# A nanobody against a Pseudomonas cyclophilin-like domain

The binder covers a patch of strands and loops on a cyclophilin-like domain-containing protein from Pseudomonas, where aromatic and aliphatic side chains lie among charged ones. All structures and binding changes here are computed predictions, with nothing measured at the bench.

Target: MNITIASIVKSTNNKILVEYSTPYGKSLSVFTGPPPKANQKLDVEINIDDEFIWGENLIPSTKNAPSISFDLGFTYITGELIAIEDDGCGALRIGDAIILISIEQKKIILPIFVDIIAKEISIHPTNI

Starting nanobody: QVQLQESGGGLVQPGGSLRLSCAASGFDANDYVMSWVRQAPGEGREWVSSIHRGGNRTYYADSVKGRFTIARDNVKNTLYLLMDSLKSDDTAVYYCARNDFGIGLSASWGQGTQVTVSS

Folding the sequences together gives this model.
């Protein structure tokens, strides 16, 4: 996913916290890699370590378009759930990006849009 | 008509305990992720704790983990924050908030409840 770094909010020990914009909204998360610069454009992979459970932090969405936002410690994502594997690995599509998530099994016809609330999110620069 | 009313704050010595309450009206608090947020003088708002929809999982900021407990009473439609081993750094106005899927925090930022930890 292509992003633009807005600011470096915090840089301590092993954590770099950045504000950034995506085509689908603005967010704030841990950045894993060499410290970025403000206004730097990057291609990143998004990692979400939350376990998603239907009715708790994951629900079917009434929306039909992707979005991402951050508010007071949580990332709010609307995306398209396109697959759930037998091992609990789900594929969440946000525009052109696919994010692998840990998700509770559910007998449901896919794809569908879902709303998630995530706490354990990081971005990783993708370099060749 | 979504309303959240915080109470239970006060002046307490370091190492003391308080229980904050948040009475919810106009919605069922069990149907939402609910959060406690605090704001110290001259600082931005800081997330403190959250409880998942249905009450199965709880989350805490590192600064309060092991000292604070979030709980929900579905009969009273009330959110609680049990605060133990209070420190001067916990001095803040505490607010409860509703986390809305696909939107963000949409709850009223009312008066909050003041917690003051002073020796």

Numbering is sequential along each chain, and residues are the binder's unless assigned to the target. Each mutant is compared with the baseline, the best design so far.

## Gly103 and Ile107

Would you expect glycine in place of Ile103 and isoleucine in place of Ala107 to destabilise the complex? Yes, it is likely destabilised, so neither is kept. In CDR3, Ile103 only grazes target Lys63 and Ser69, and Ala107 has no steady partner. The mutant cannot be placed reliably, and these sparse contacts do not explain why.

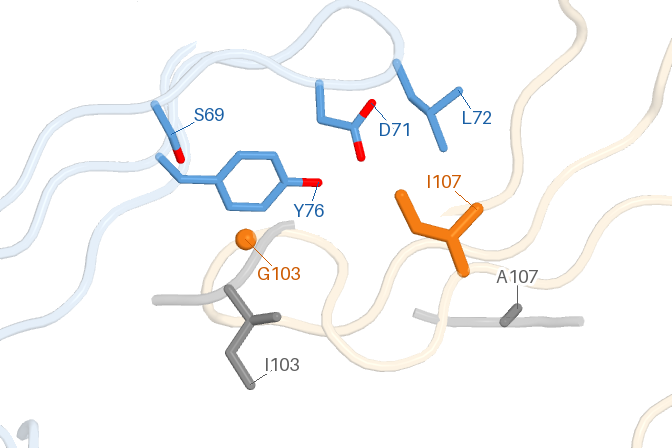
Gly103 and Ile107 (orange, old side chains gray) with target Ser69, Asp71, Leu72 and Tyr76 (blue). Dashes in these pictures mark polar contacts in a single prediction; only those that persist from model to model count as bonds in the text.

## Arg56 and Ala100

Before you order arginine in place of Asn56 and alanine in place of Asp100, do they hurt binding? Yes, predicted binding suffers, and the baseline stays. Asn56 in CDR2 hydrogen-bonds to target Glu56, while Asp100 brushes target Tyr76. Arginine may be too long despite its suitable charge, but the mutant's pose is uncertain.

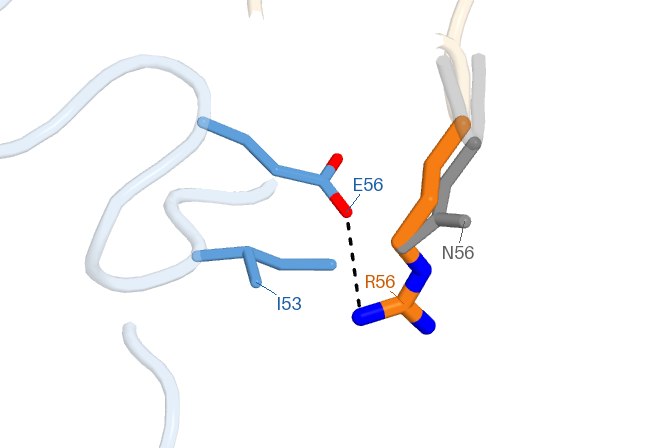
Arg56 with target Ile53 and Glu56.

## Lys59 and Ser99

Do lysine in place of Tyr59 and serine in place of Asn99 make association less stable? Yes, modelled association weakens, and both are dropped. Tyr59 skims target Asp50, and Asn99 rests against and hydrogen-bonds to target Tyr76. Serine may fall short of that ring, though no dependable pose confirms this.

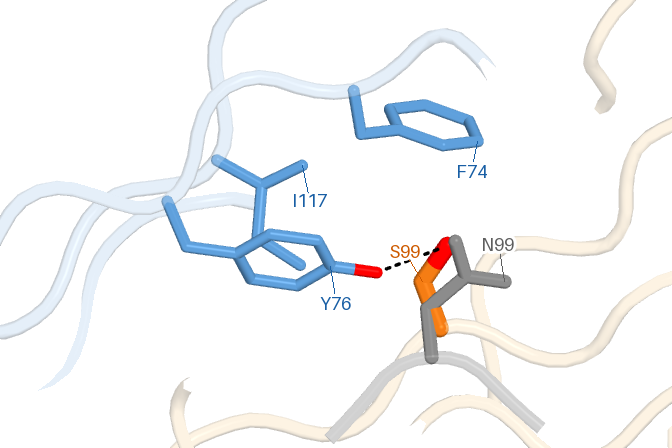
Ser99 with target Phe74, Tyr76 and Ile117.

## Tyr102

What does tyrosine in place of Gly102 do to target engagement? It probably weakens it, so glycine stays. The Gly102 backbone hydrogen-bonds to target Lys63, whereas the mutant finds no clear position. A bulky ring may crowd this stretch of CDR3 or restrict its shape.

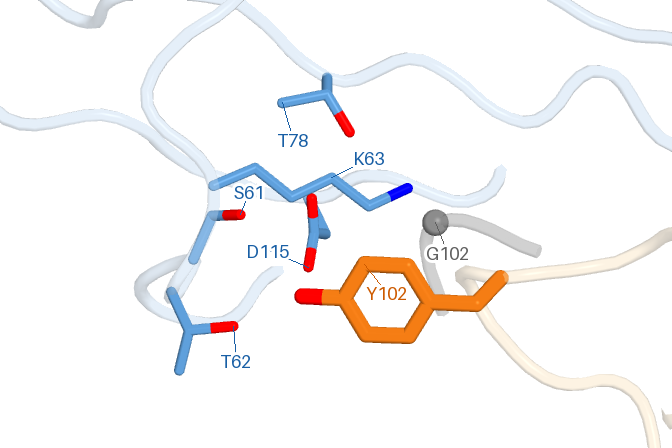
Tyr102, laid onto the baseline pose, with target Thr62, Lys63 and Asp115.

## Leu52 and Ile99

Is the mutant with leucine in place of His52 and isoleucine in place of Asn99 a stronger or weaker binder? It is predicted to be far stronger and becomes the baseline. His52 hydrogen-bonds to target Glu56 and touches target Asn57; Leu52 instead meets target Phe74. Ile99 gives up the hydrogen bond to target Tyr76 but lies against both that ring and target Leu72.

Nonpolar side chains plausibly suit this greasy patch, though neither replacement can be credited alone. Elsewhere, Arg57 trades its salt bridge with target Glu51 for a hydrogen bond to that residue's backbone, Asp62 pairs with target Lys15, and Val37 leaves target Leu72.

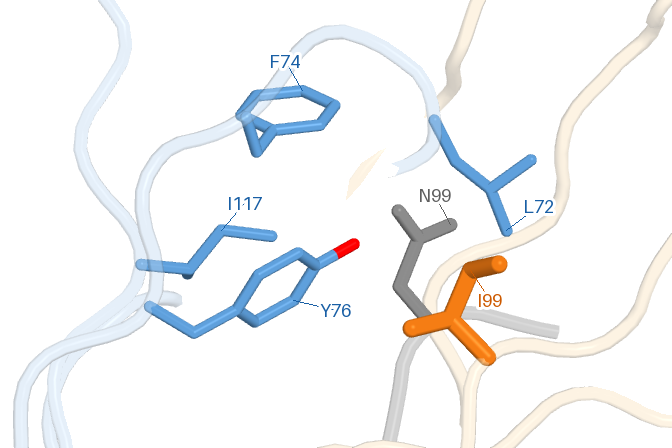
Ile99 with target Leu72, Phe74, Tyr76 and Ile117.

## Leu99 and Leu101

Would you expect leucine in place of both Ile99 and Phe101 to destabilise the complex? Yes, it likely does, and the baseline holds. Leu99 keeps the same partners. Phe101 spans target residues 57 to 59 and 115 to 117, but Leu101 reaches only target Ile59 and Ile117, suggesting that the broad ring matters.

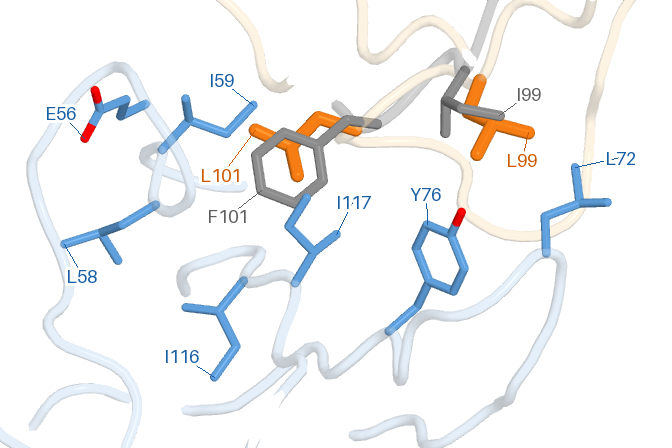
Leu99 and Leu101 with target Ile59, Leu72, Tyr76 and Ile117.

## Leu53 and Ala57

Before you order leucine in place of Arg53 and alanine in place of Arg57, do they hurt binding? Yes, predicted binding suffers badly, so both arginines stay. Arg53 lies against target Gly55, while Arg57 bonds to the backbone of target Glu51 and forms a salt bridge with target Glu56. The mutant has no reliable pose, perhaps because CDR2 loses positive charge beside an acidic loop.

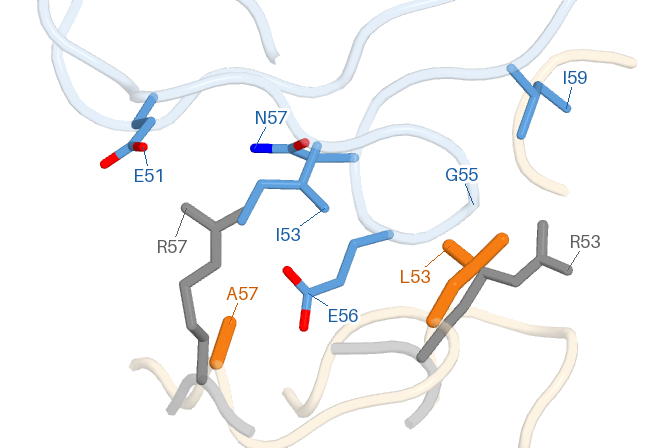
Leu53 and Ala57 with target Glu51, Gly55 and Glu56.

## Phe50 and Gly57

Do phenylalanine in place of Ser50 and glycine in place of Arg57 make association less stable? Yes, much less stable in the prediction, and neither is kept. Little Ser50 sits against target Phe74, where a ring may not fit, and glycine cannot supply Arg57's salt bridge. Either could explain the mutant's uncertain placement.

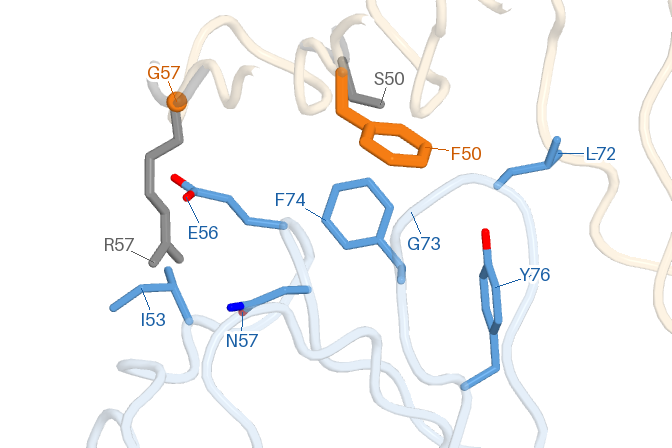
Phe50 and Gly57, laid onto the baseline pose, with target Glu56, Asn57 and Phe74.

## Pro105

What does proline in place of Leu105 do to engagement? It probably strengthens it, and proline is carried forward. Both side chains rest on target Tyr76, which Phe101 now reaches too. Proline restricts the backbone and may hold CDR3 in a shape that suits this surface.

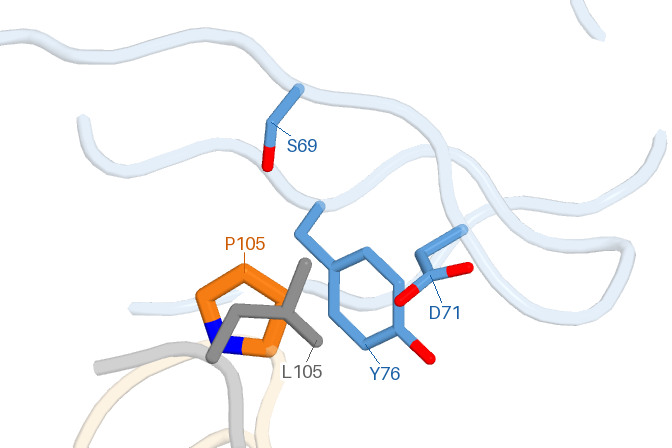
Pro105 with target Ser69, Asp71 and Tyr76.

## Thr99 and Ala102

Is the mutant with threonine in place of Ile99 and alanine in place of Gly102 stronger or weaker? Its computed binding is far weaker, so it is set aside. Thr99 keeps target Tyr76 but loses target Leu72, and Trp47 leaves target Phe74. Ala102 makes a backbone hydrogen bond to target Lys63, which glycine only brushes in this baseline, and Pro105 gains target Ser69. The lost nonpolar packing may outweigh these gains.

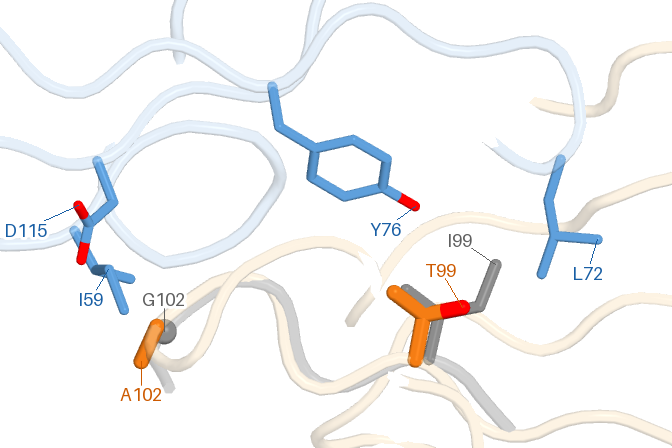
Thr99 and Ala102 with target Ile59, Leu72, Tyr76 and Asp115.

## Gln52 and Tyr101

Would you expect glutamine in place of Leu52 and tyrosine in place of Phe101 to destabilise the complex? Yes, likely severely, and both are dropped. Leu52 contacts target Asn57 and Phe74, and Phe101 covers a patch including target Ile59 and Ile117. Burying new polar groups there may be costly, though the mutant's pose is unresolved.

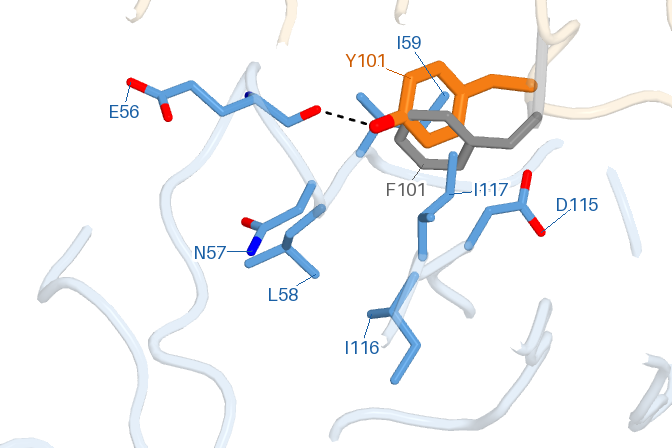
Tyr101 with target Asn57, Ile59, Asp115 and Ile117.

## Leu57 and Thr107

Before you order leucine in place of Arg57 and threonine in place of Ala107, do they hurt binding? Yes, binding is expected to suffer, and the baseline stands. Leu57 merely grazes target Glu56 and Asn57, losing arginine's salt bridge and hydrogen bond. Thr107 settles against target Leu72 and Asn56 against target Glu56, apparently without compensating.

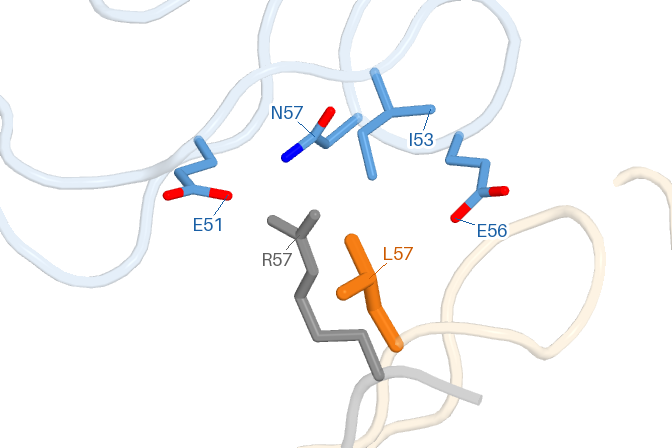
Leu57 with target Glu51, Glu56 and Asn57.

## Leu50 and Asp59

Do leucine in place of Ser50 and aspartate in place of Tyr59 make association less stable? Yes, modelled stability falls sharply, so neither stays. Both original residues touch target Phe74, and Tyr59 also lies along target Lys119. No trustworthy pose emerges; leucine may crowd the site while aspartate removes an aromatic surface.

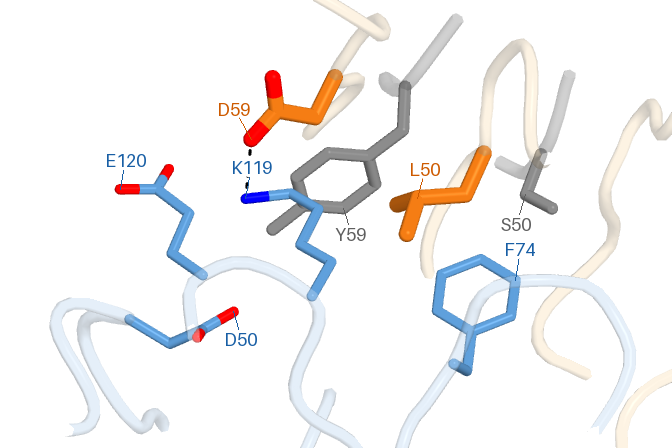
Leu50 and Asp59 with target Asp50, Phe74, Lys119 and Glu120.

## Thr28 and Gly103

What do threonine in place of Asp28 and glycine in place of Ile103 do to engagement? They probably strengthen it, and both join the baseline. Position 28 in CDR1 has no steady target contact before or after. Ile103 skims target Lys63, whereas the Gly103 backbone hydrogen-bonds to target Asp115, though Ile99 loses target Leu72.

Glycine's flexibility may permit the new bond. It fares worse alongside Ile107 in the starting design, so the accompanying residues appear to matter.

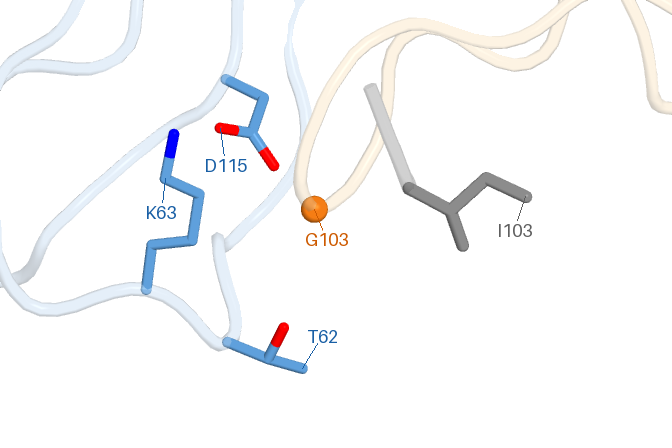
Gly103 with target Thr62, Lys63 and Asp115.

## Trp101

Is the mutant with tryptophan in place of Phe101 stronger or weaker? It is predicted to bind more weakly, so phenylalanine stays. Tryptophan keeps every partner and adds target Leu58, and Ile99 regains target Leu72. However, Trp47 loses target Phe74 and Arg53 loses target Glu56, suggesting that the larger ring shifts the rest of the interface.

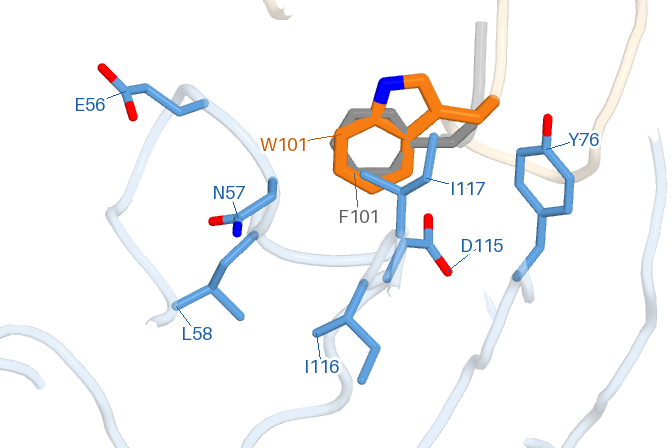
Trp101 with target Asn57, Leu58, Tyr76 and Ile117.

## Tyr33 and Met50

Would you expect tyrosine in place of Val33 and methionine in place of Ser50 to destabilise the complex? Yes, likely by a wide margin, and neither is kept. Tyr33 in CDR1 retains target Ile117 and bonds to the backbone of target Glu56; Met50 retains target Phe74 and adds target Ile117. The extra bulk may displace neighbours, since Asn56 and Gly103 lose their hydrogen bonds to the target and Phe101 leaves target Asn57.

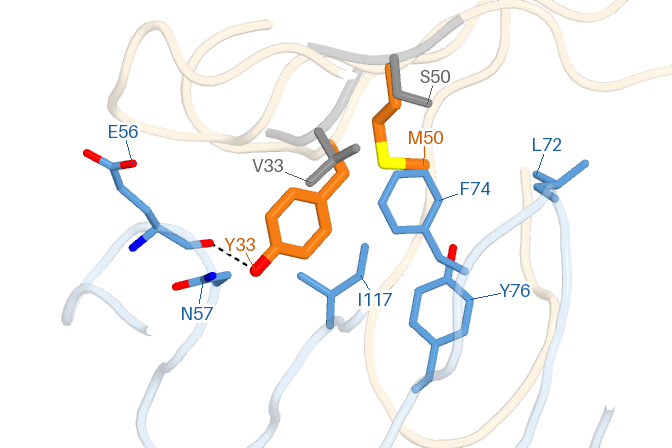
Tyr33 and Met50 with target Glu56, Phe74 and Ile117.

## Arg105

Before you order arginine in place of Pro105, does it hurt binding? Yes, predicted binding suffers greatly, and proline remains. Packing against target Tyr76 gives way to a positive charge near target Lys63. Repulsion and a looser loop could both contribute, even though Ile99 regains target Leu72.

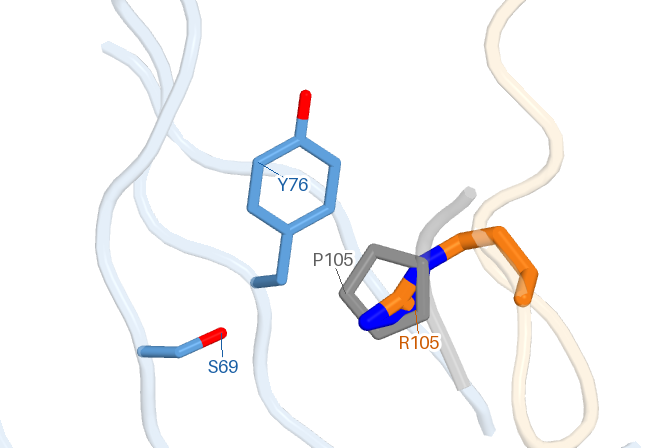
Arg105 with target Ser69 and Tyr76.

## Ile59 and Glu104

Do isoleucine in place of Tyr59 and glutamate in place of Gly104 make association less stable? No, computed stability is about the same, and the baseline is unchanged. Ile59 keeps target Phe74 and Lys119, and Glu104 turns a glancing contact with target Lys63 into a salt bridge. Ile99 gains target Leu72 and Phe74 while Trp47 loses target Leu72, so gains and costs may cancel.

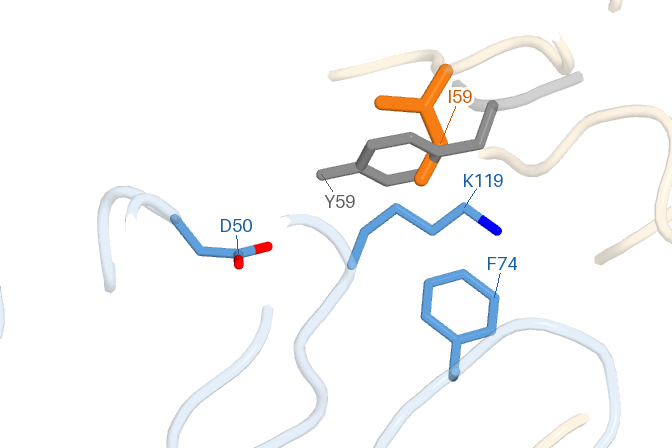
Ile59 with target Asp50, Phe74 and Lys119.

## What this target wants

The best design carries Thr28, Leu52, Ile99, Gly103 and Pro105. Its interface is modelled with confidence, and it is predicted to bind far better than the start.

Final nanobody: QVQLQESGGGLVQPGGSLRLSCAASGFTANDYVMSWVRQAPGEGREWVSSILRGGNRTYYADSVKGRFTIARDNVKNTLYLLMDSLKSDDTAVYYCARIDFGGGPSASWGQGTQVTVSS

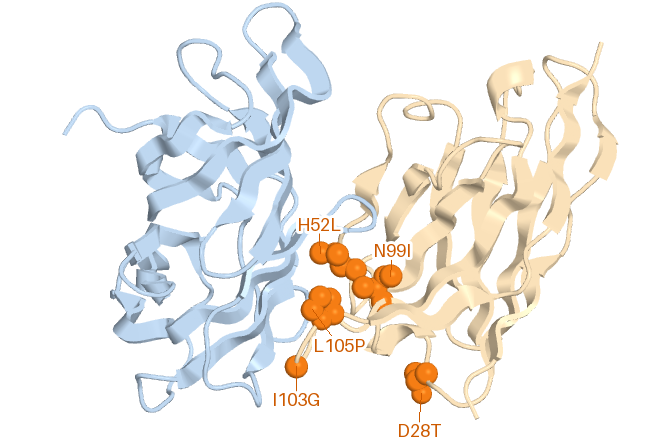
The final complex, with the target pale blue, the binder pale orange and the replaced side chains as orange spheres.

The predictions favor nonpolar cover for the target's hydrophobic patch: Leu52 on target Phe74, Ile99 and Pro105 on target Tyr76, and framework Val37, Trp47 and Trp109 on target Leu72. Phenylalanine is preferred at 101, over target Ile59 and Ile117, while position 59 appears to accept tyrosine or isoleucine.

Around this core they favor polar partners, with Arg53, Asn56 and Arg57 facing the target's acidic loop and the Gly103 backbone reaching target Asp115. They argue against tryptophan at 101, tyrosine at 102 and arginine at 105. Less directly, paired replacements caution against bulk at 33 and 50, polar side chains at 52 and 99, and losing Arg57.